The target is ubiquitin-conjugating enzyme E2Q-like protein 1.

Target sequence: MATLLRKIGLIRLHNRDTEDPKHHHHHHHHRRGSLQQGSSRSGSALVSTSLVPASRQAHCTQVRTRRLMKELQDIARLSDRFISVELVDESLFDWNVKLHQVDKDSVLWQDMKETNTEYILLNLTFPDNFPFAPPFMRVLSPRLENGYVLDGGAICMELLTPRGWSSAYTVEAVMRQFAASLVKGQGRICRKAGKSKKSFSRKEAEATFKSLVKTHEKYGWVTPPVSDG

Starting minibinder sequence: GMEEVIERIEEFADYFRELLRKKGYSEETIDEVLIRWGRKSLDLILRHKAKYGEVAPALILYVFKKKADEYERWVIEEAEKVKKELEQ

Co-folded model of the target and the binder:
Amino acid sequence: MATLLRKIGLIRLHNRDTEDPKHHHHHHHHRRGSLQQGSSRSGSALVSTSLVPASRQAHCTQVRTRRLMKELQDIARLSDRFISVELVDESLFDWNVKLHQVDKDSVLWQDMKETNTEYILLNLTFPDNFPFAPPFMRVLSPRLENGYVLDGGAICMELLTPRGWSSAYTVEAVMRQFAASLVKGQGRICRKAGKSKKSFSRKEAEATFKSLVKTHEKYGWVTPPVSDG
Amino acid sequence: GMEEVIERIEEFADYFRELLRKKGYSEETIDEVLIRWGRKSLDLILRHKAKYGEVAPALILYVFKKKADEYERWVIEEAEKVKKELEQ
Repeated sequence: MATLLRKIGLIRLHNRDTEDPKHHHHHHHHRRGSLQQGSSRSGSALVSTSLVPASRQAHCTQVRTRRLMKELQDIARLSDRFISVELVDESLFDWNVKLHQVDKDSVLWQDMKETNTEYILLNLTFPDNFPFAPPFMRVLSPRLENGYVLDGGAICMELLTPRGWSSAYTVEAVMRQFAASLVKGQGRICRKAGKSKKSFSRKEAEATFKSLVKTHEKYGWVTPPVSDG
Repeated sequence: GMEEVIERIEEFADYFRELLRKKGYSEETIDEVLIRWGRKSLDLILRHKAKYGEVAPALILYVFKKKADEYERWVIEEAEKVKKELEQ
């Protein structure tokens, strides 16, 4: 008890000063907060980095960490609530992003209202060399038709490819582009799932996703598989 | 920095003590719950420092803000567990 709490200065034992730096300021008004442990890395093309010295690998990871922490804080300050972020497993590198708004004049917005869909949920994961490679981004819910979104939530947007990506793109900018692309691509909420709601199965969703991942690995992100329908 | 994180952990502890007192838990129960809060907080600090280095303090503070309600629920649940354990 006392040893552990003394080390971190908690509870009753902390009623005294821990030997802190001099007259250290403590500016302790609220802060934004949510944390997820970074676990997944994208299937980015940089997988063969074993020849890179460890100091360069640590530097790339530090760049990603600083960039994403800044972006997370900037998104938390957005006044229009266009998006909100929840970290998966407290990971800074694995985000669930809620898209709250699309063009209110769109049929997609009407679909959202009619189905009581408050947001479109996405998952974003960030490769080790982010921001110099795009995030891996997919739609989790609702099920969408058209809008450059494939079955299982894969997203066909050029800016998510190595050719179209720029390190200047923020997650907010990517999400604004996604919202616009979804509408321009005639995106709709799939209402056929209403009948399958009673038979909804995690296995079905996983099978569809696994098939799309295999196809994506075969053809790449830029050219989704040609489907016979 | 990390000093701010420790200060926030202490603020949570003070708040949890008052919350549990108002709910009628014994001081023995409260003390044990706050030890568990300290261990939970230490684990969070060590994991984040190891993984995120210099941004760990900012990220921990971000998590505290987002998860404040979750921690409050956890504390109440933990108090019930401790109460039952002490009654054995």

Every structure and binding outcome here comes from prediction, not measurement.

The first mutant, R47→E, is predicted to be equivalent to its parent sequence, the starting design. Binder R47, in helix 2, forms a salt bridge with target E90, whereas glutamate finds no lasting partner. The pose shifts and binder K51 leaves target F93. The contacts do not explain why these losses are tolerated, and the swap is not kept.

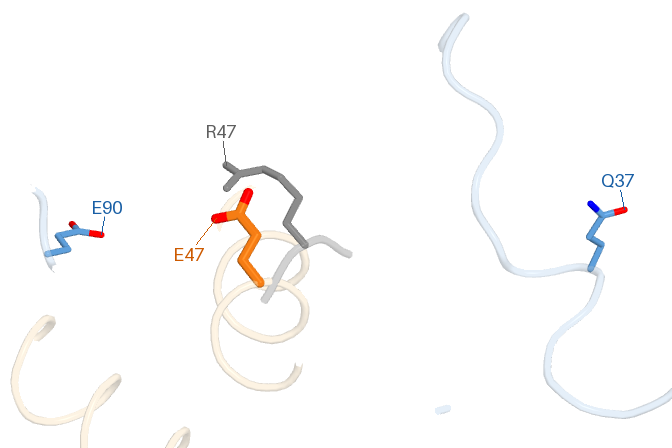
R47→E near target Q37 and E90, with the old side chain gray, the new one orange and target residues blue. Here and below, any dashes link polar atoms that lie close in one sampled model; the text counts only contacts that most of the models share.

E7→D can be called neutral for predicted binding. Neither acid at this helix 1 position holds a contact with the target, so shortening it plausibly matters little, although the pose moves. The parent sequence stands.

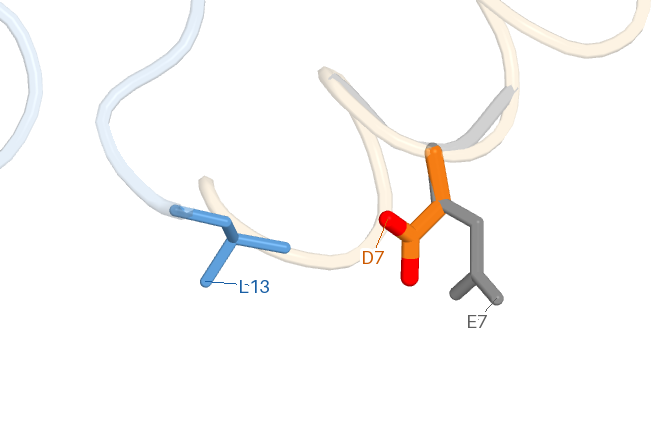
E7→D near target L13, with the old binder superimposed on the new pose.

The computed effect of I6→F/R39→K is to raise affinity. In helix 1, isoleucine only grazes target I8 and H14, while the larger phenylalanine rests against target M1 and L4. In helix 2, lysine reaches target L10 where arginine had no stable contact. The repositioned binder also brings E10 against target K7, D14 into a salt bridge with that lysine, and I35 against target G9. Neither swap is tested alone, and both enter the parent sequence.

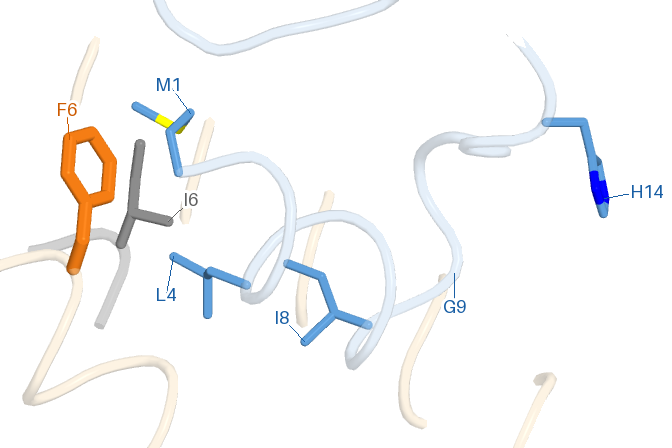
I6→F with target M1, L4, I8, G9 and H14.

Against this new parent sequence, V33→A/Y62→W is predicted to leave binding about unchanged. Binder position 33, in helix 2, stays off the interface. In helix 3, tryptophan preserves tyrosine's packing against target L72 and L87 and trades a backbone hydrogen bond to target V85 for packing, perhaps an even exchange. Binder V63 leaves target E90. Neither swap is retained.

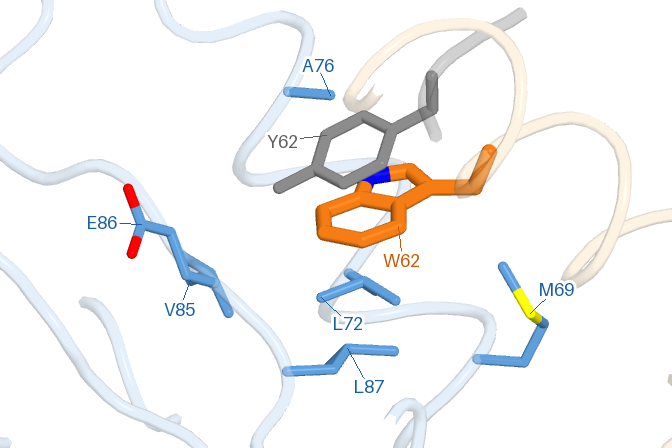
Y62→W among target M69, L72, V85 and L87.

Y52→Q is expected to render the binder far less potent at binding. The helix 2 tyrosine lies against target T65, L92 and F93 and hydrogen-bonds to the L92 backbone. With glutamine, the complex cannot be modelled reliably, suggesting that a smaller polar group cannot replace the ring.

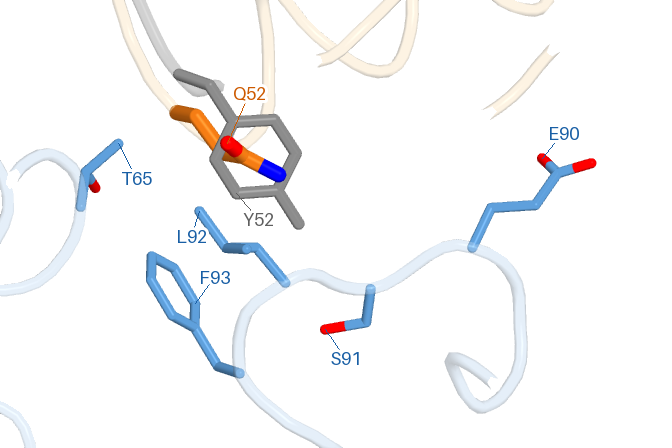
Y52→Q superimposed on the earlier pose, with target T65, L92 and F93.

In the predictions, K39→R/Y62→W performs worse than the parent sequence. Arginine only brushes target L10, tryptophan again exchanges the hydrogen bond to target V85 for packing, and binder V63 loses target E90. Since tryptophan was tolerated earlier, the loosened L10 contact may contribute in this setting, but it is not isolated.

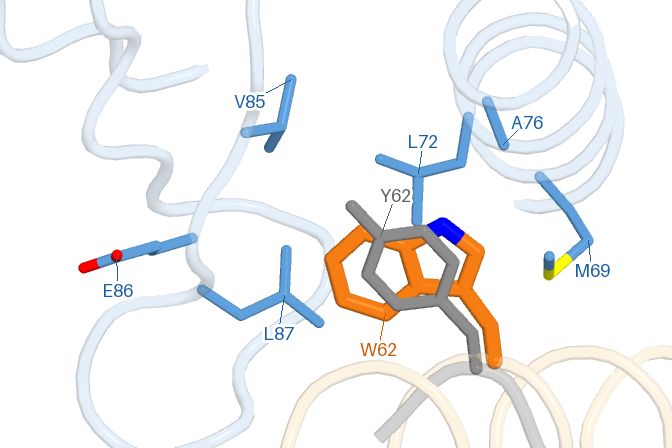
Y62→W beside target L72, A76, V85 and L87.

For R47→M, the computed comparison with the parent sequence is unfavorable. Uncharged methionine gives up the salt bridge to target E90 and gains nothing in its place. That loss is at most a partial explanation, because glutamate also removed the bridge without a clear penalty.

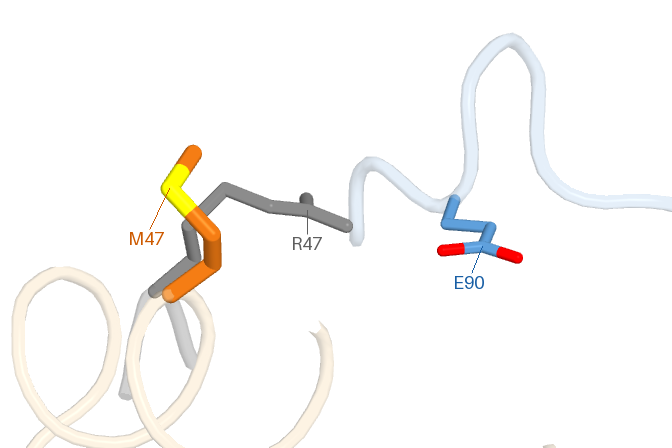
R47→M near target E90.

Y52→L counts as a large loss for predicted binding, and no dependable pose emerges. Leucine is hydrophobic but has neither the broad ring that covers target T65, L92 and F93 nor a hydroxyl to offer the backbone. Hydrophobicity alone appears insufficient here.

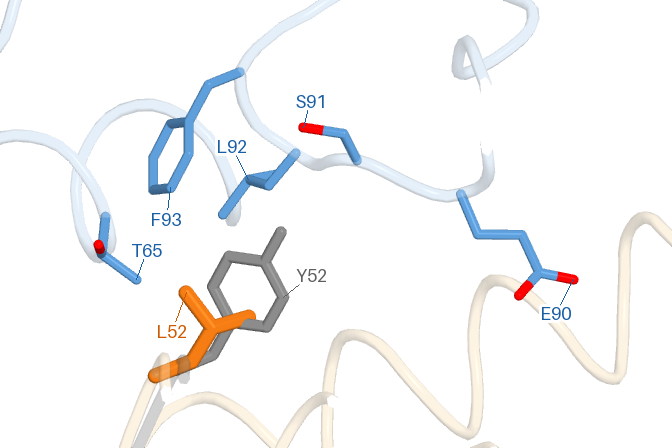
Y52→L with target T65, E90, S91, L92 and F93.

The modelled effect of K66→V is to lower affinity sharply. This helix 3 lysine only skims target V85, valine makes no persistent contact, and the pose shifts. So small a contact does not explain the drop, though valine's low helix propensity might contribute.

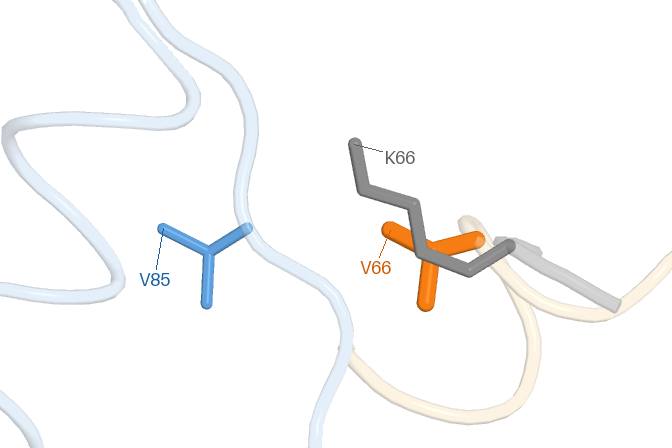
K66→V near target V85.

Relative to the parent sequence, F6→I/Y62→W is predicted to give a comparable binder. Isoleucine releases target M1 and L4, and tryptophan packs as before. As the pose adjusts, binder E10 moves from target K7 to T3, binder D14 and I35 lose target K7 and G9, and binder Y52 gains a hydrogen bond to the target E90 backbone. The gains may offset the losses, and F6 appears dispensable in this context. The mutant is not carried forward.

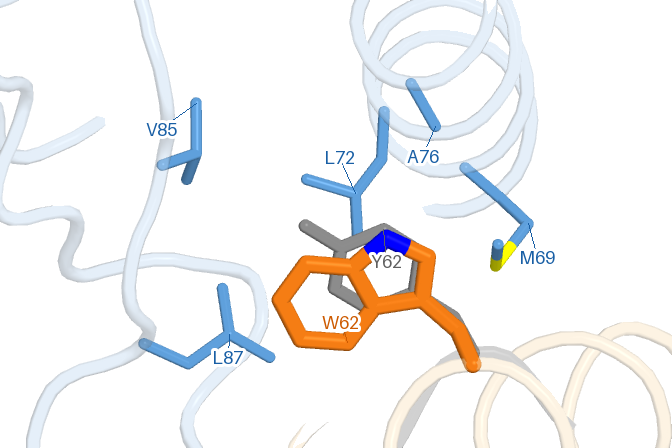
Y62→W with target M69, L72, A76, V85 and L87.

L34→W is expected to make the binder bind less tightly. The helix 2 leucine lies at the edge of target K7 and I8, whereas tryptophan presses against target T3, L4 and K7. Meanwhile binder F6, I9 and E10 lose target M1, L4 and K7, respectively. The bulky ring seems to compete with helix 1 for the same surface.

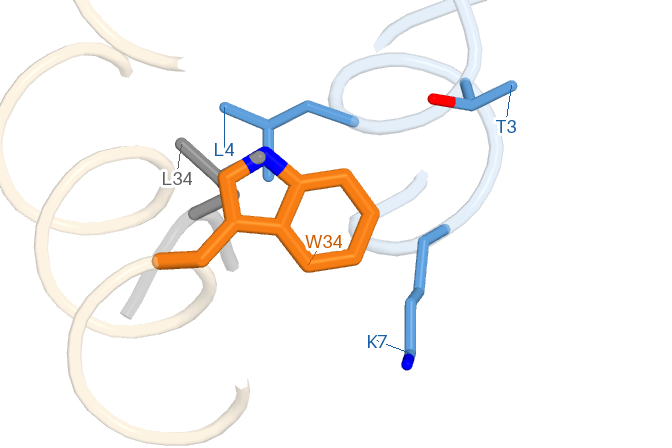
L34→W with target T3, L4 and K7.

Against the target, L34→H/E54→K is computed to perform far worse than the parent sequence. Histidine hydrogen-bonds to the backbone of target R6 and G9 and contacts G9 and L13. Binder F6 and I35 gain target I8 and I11, but helix 1 loses contacts with target M1, L4 and K7. In the binder loop, lysine abolishes the salt bridge to target R66 and may repel that arginine. Either swap could account for the decline.

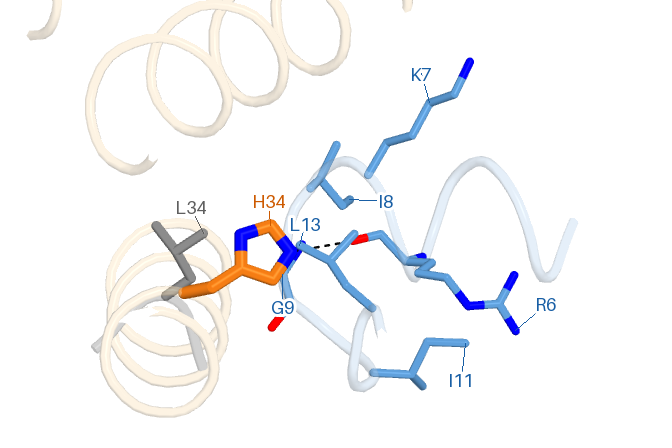
L34→H with target R6, G9 and L13, the old binder superimposed on the new pose.

For K39→R/V63→I, the computed comparison with the parent sequence is favorable. Arginine gives up target L10, while isoleucine, in helix 3, contacts target E90 as valine did. The pose shifts, costing binder I9 its contact with target L4 and binder Y62 its hydrogen bond to target V85. These contacts do not explain the gain. Isoleucine may fill the space better, but it is not tested alone. Both swaps pass into the parent sequence.

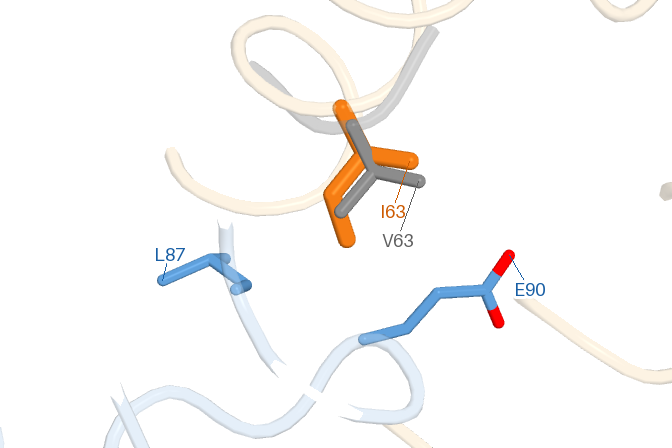
V63→I with target L87 and E90.

R47→Y amounts to a severe setback for predicted binding. Tyrosine cannot form the salt bridge to target E90, and the binder can no longer be placed with confidence. Given the milder results with glutamate and methionine, a poor fit of the rigid ring is a likelier cause than charge loss alone.

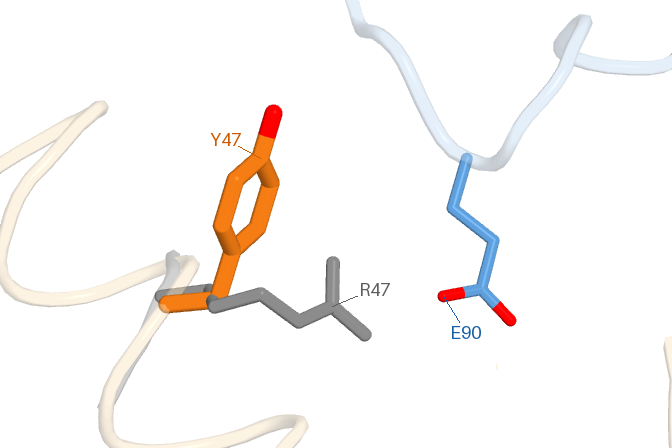
R47→Y near target E90.

The predicted effect of L46→K is to increase affinity. Neither side chain at this helix 2 position engages the target steadily, but the pose changes so that binder I9 regains target L4, and binder A13 and D14 settle against target K7. The benefit is probably indirect, through better seating of helix 1. The swap joins the parent sequence.

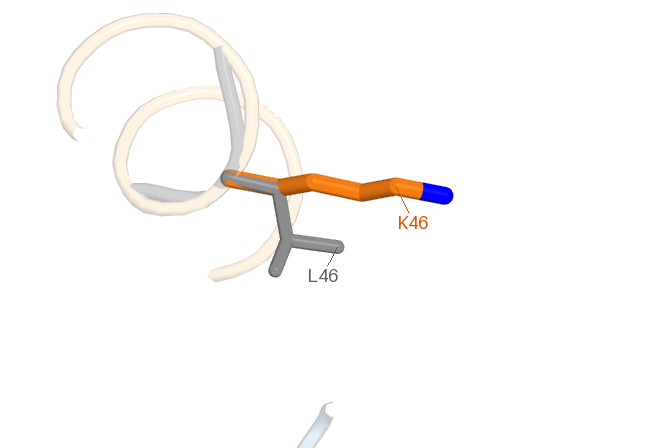
L46→K, with the old binder superimposed on the new pose.

Against that parent sequence, E54→D is predicted to leave binding much the same. The shorter loop residue still forms a salt bridge with target R66, suggesting that charge matters more than reach. Binder Y62 loses its hydrogen bond to target V85, which had returned in the parent sequence. The swap is not kept.

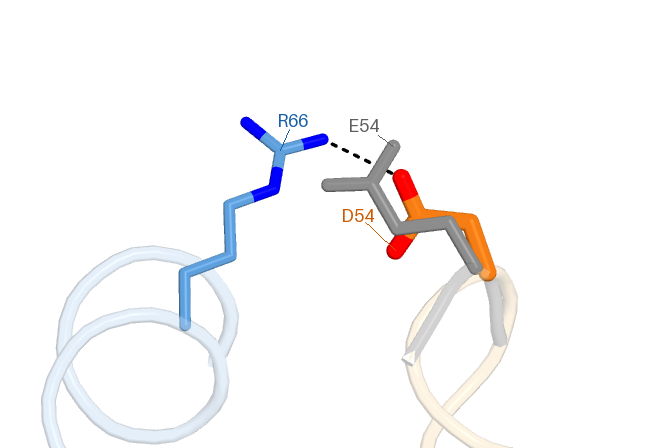
E54→D with target R66.

D14→W/Y62→H is expected to render binding weaker. In helix 1, tryptophan forfeits both packing and the salt bridge with target K7. The smaller, more polar histidine keeps target L72 but loses target L87 and the V85 hydrogen bond. Binder F6, I9 and A13 also shed contacts. Both patches are disturbed, so neither swap can be singled out.

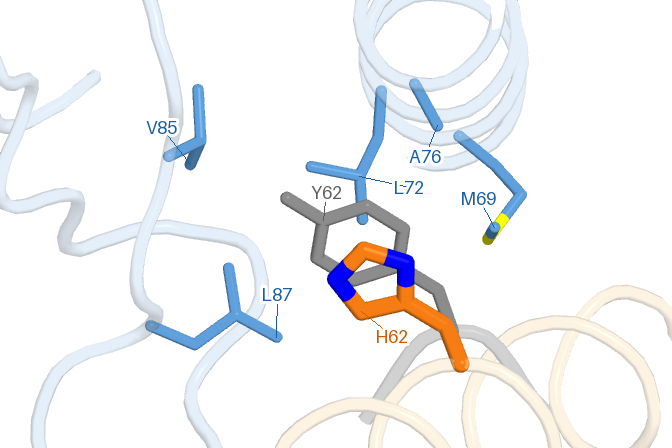
Y62→H among target M69, L72, V85 and L87.

The best design overall carries I6→F/L46→K/V63→I, with position 39 back at its starting arginine. It is predicted to bind far better than the starting design, through a confidently modelled interface.

Final sequence: GMEEVFERIEEFADYFRELLRKKGYSEETIDEVLIRWGRKSLDLIKRHKAKYGEVAPALILYIFKKKADEYERWVIEEAEKVKKELEQ

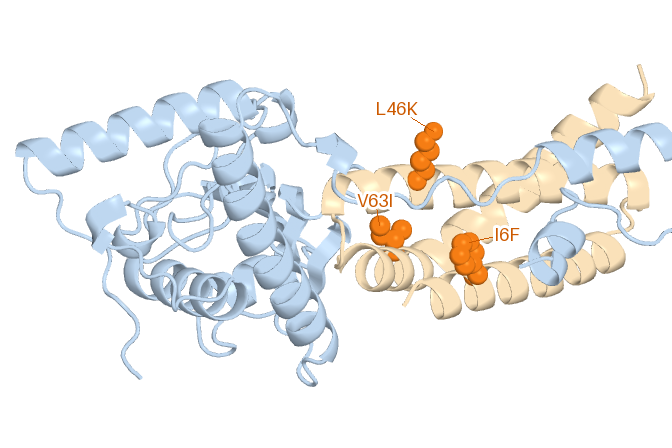
The final complex, with the target pale blue, the binder pale orange and side chains that differ from the start as orange spheres.

The predictions favor a binder anchored by tyrosine at position 52, against target T65, L92 and F93. Along helix 3, nonpolar V55, A58 and L59 cover target M69, a large aromatic at 62 meets target L72 and L87, and isoleucine at 63 lies against target L87 and E90. Complementary charges complete this surface: either acid at binder position 54 pairs with target R66, and binder R47 and K67 pair with target E90. At the target's N-terminal segment, the favored design sets hydrophobic F6 and I9 against target L4 and acidic E10 and D14 against target K7, apparently helped indirectly by lysine at 46.

On the binder, the predictions disfavor glutamine or leucine at 52, tyrosine or methionine at 47, valine at 66 and tryptophan at 34. Histidine at 34 with lysine at 54, and tryptophan at 14 with histidine at 62, are also disfavored, though on evidence from paired swaps only.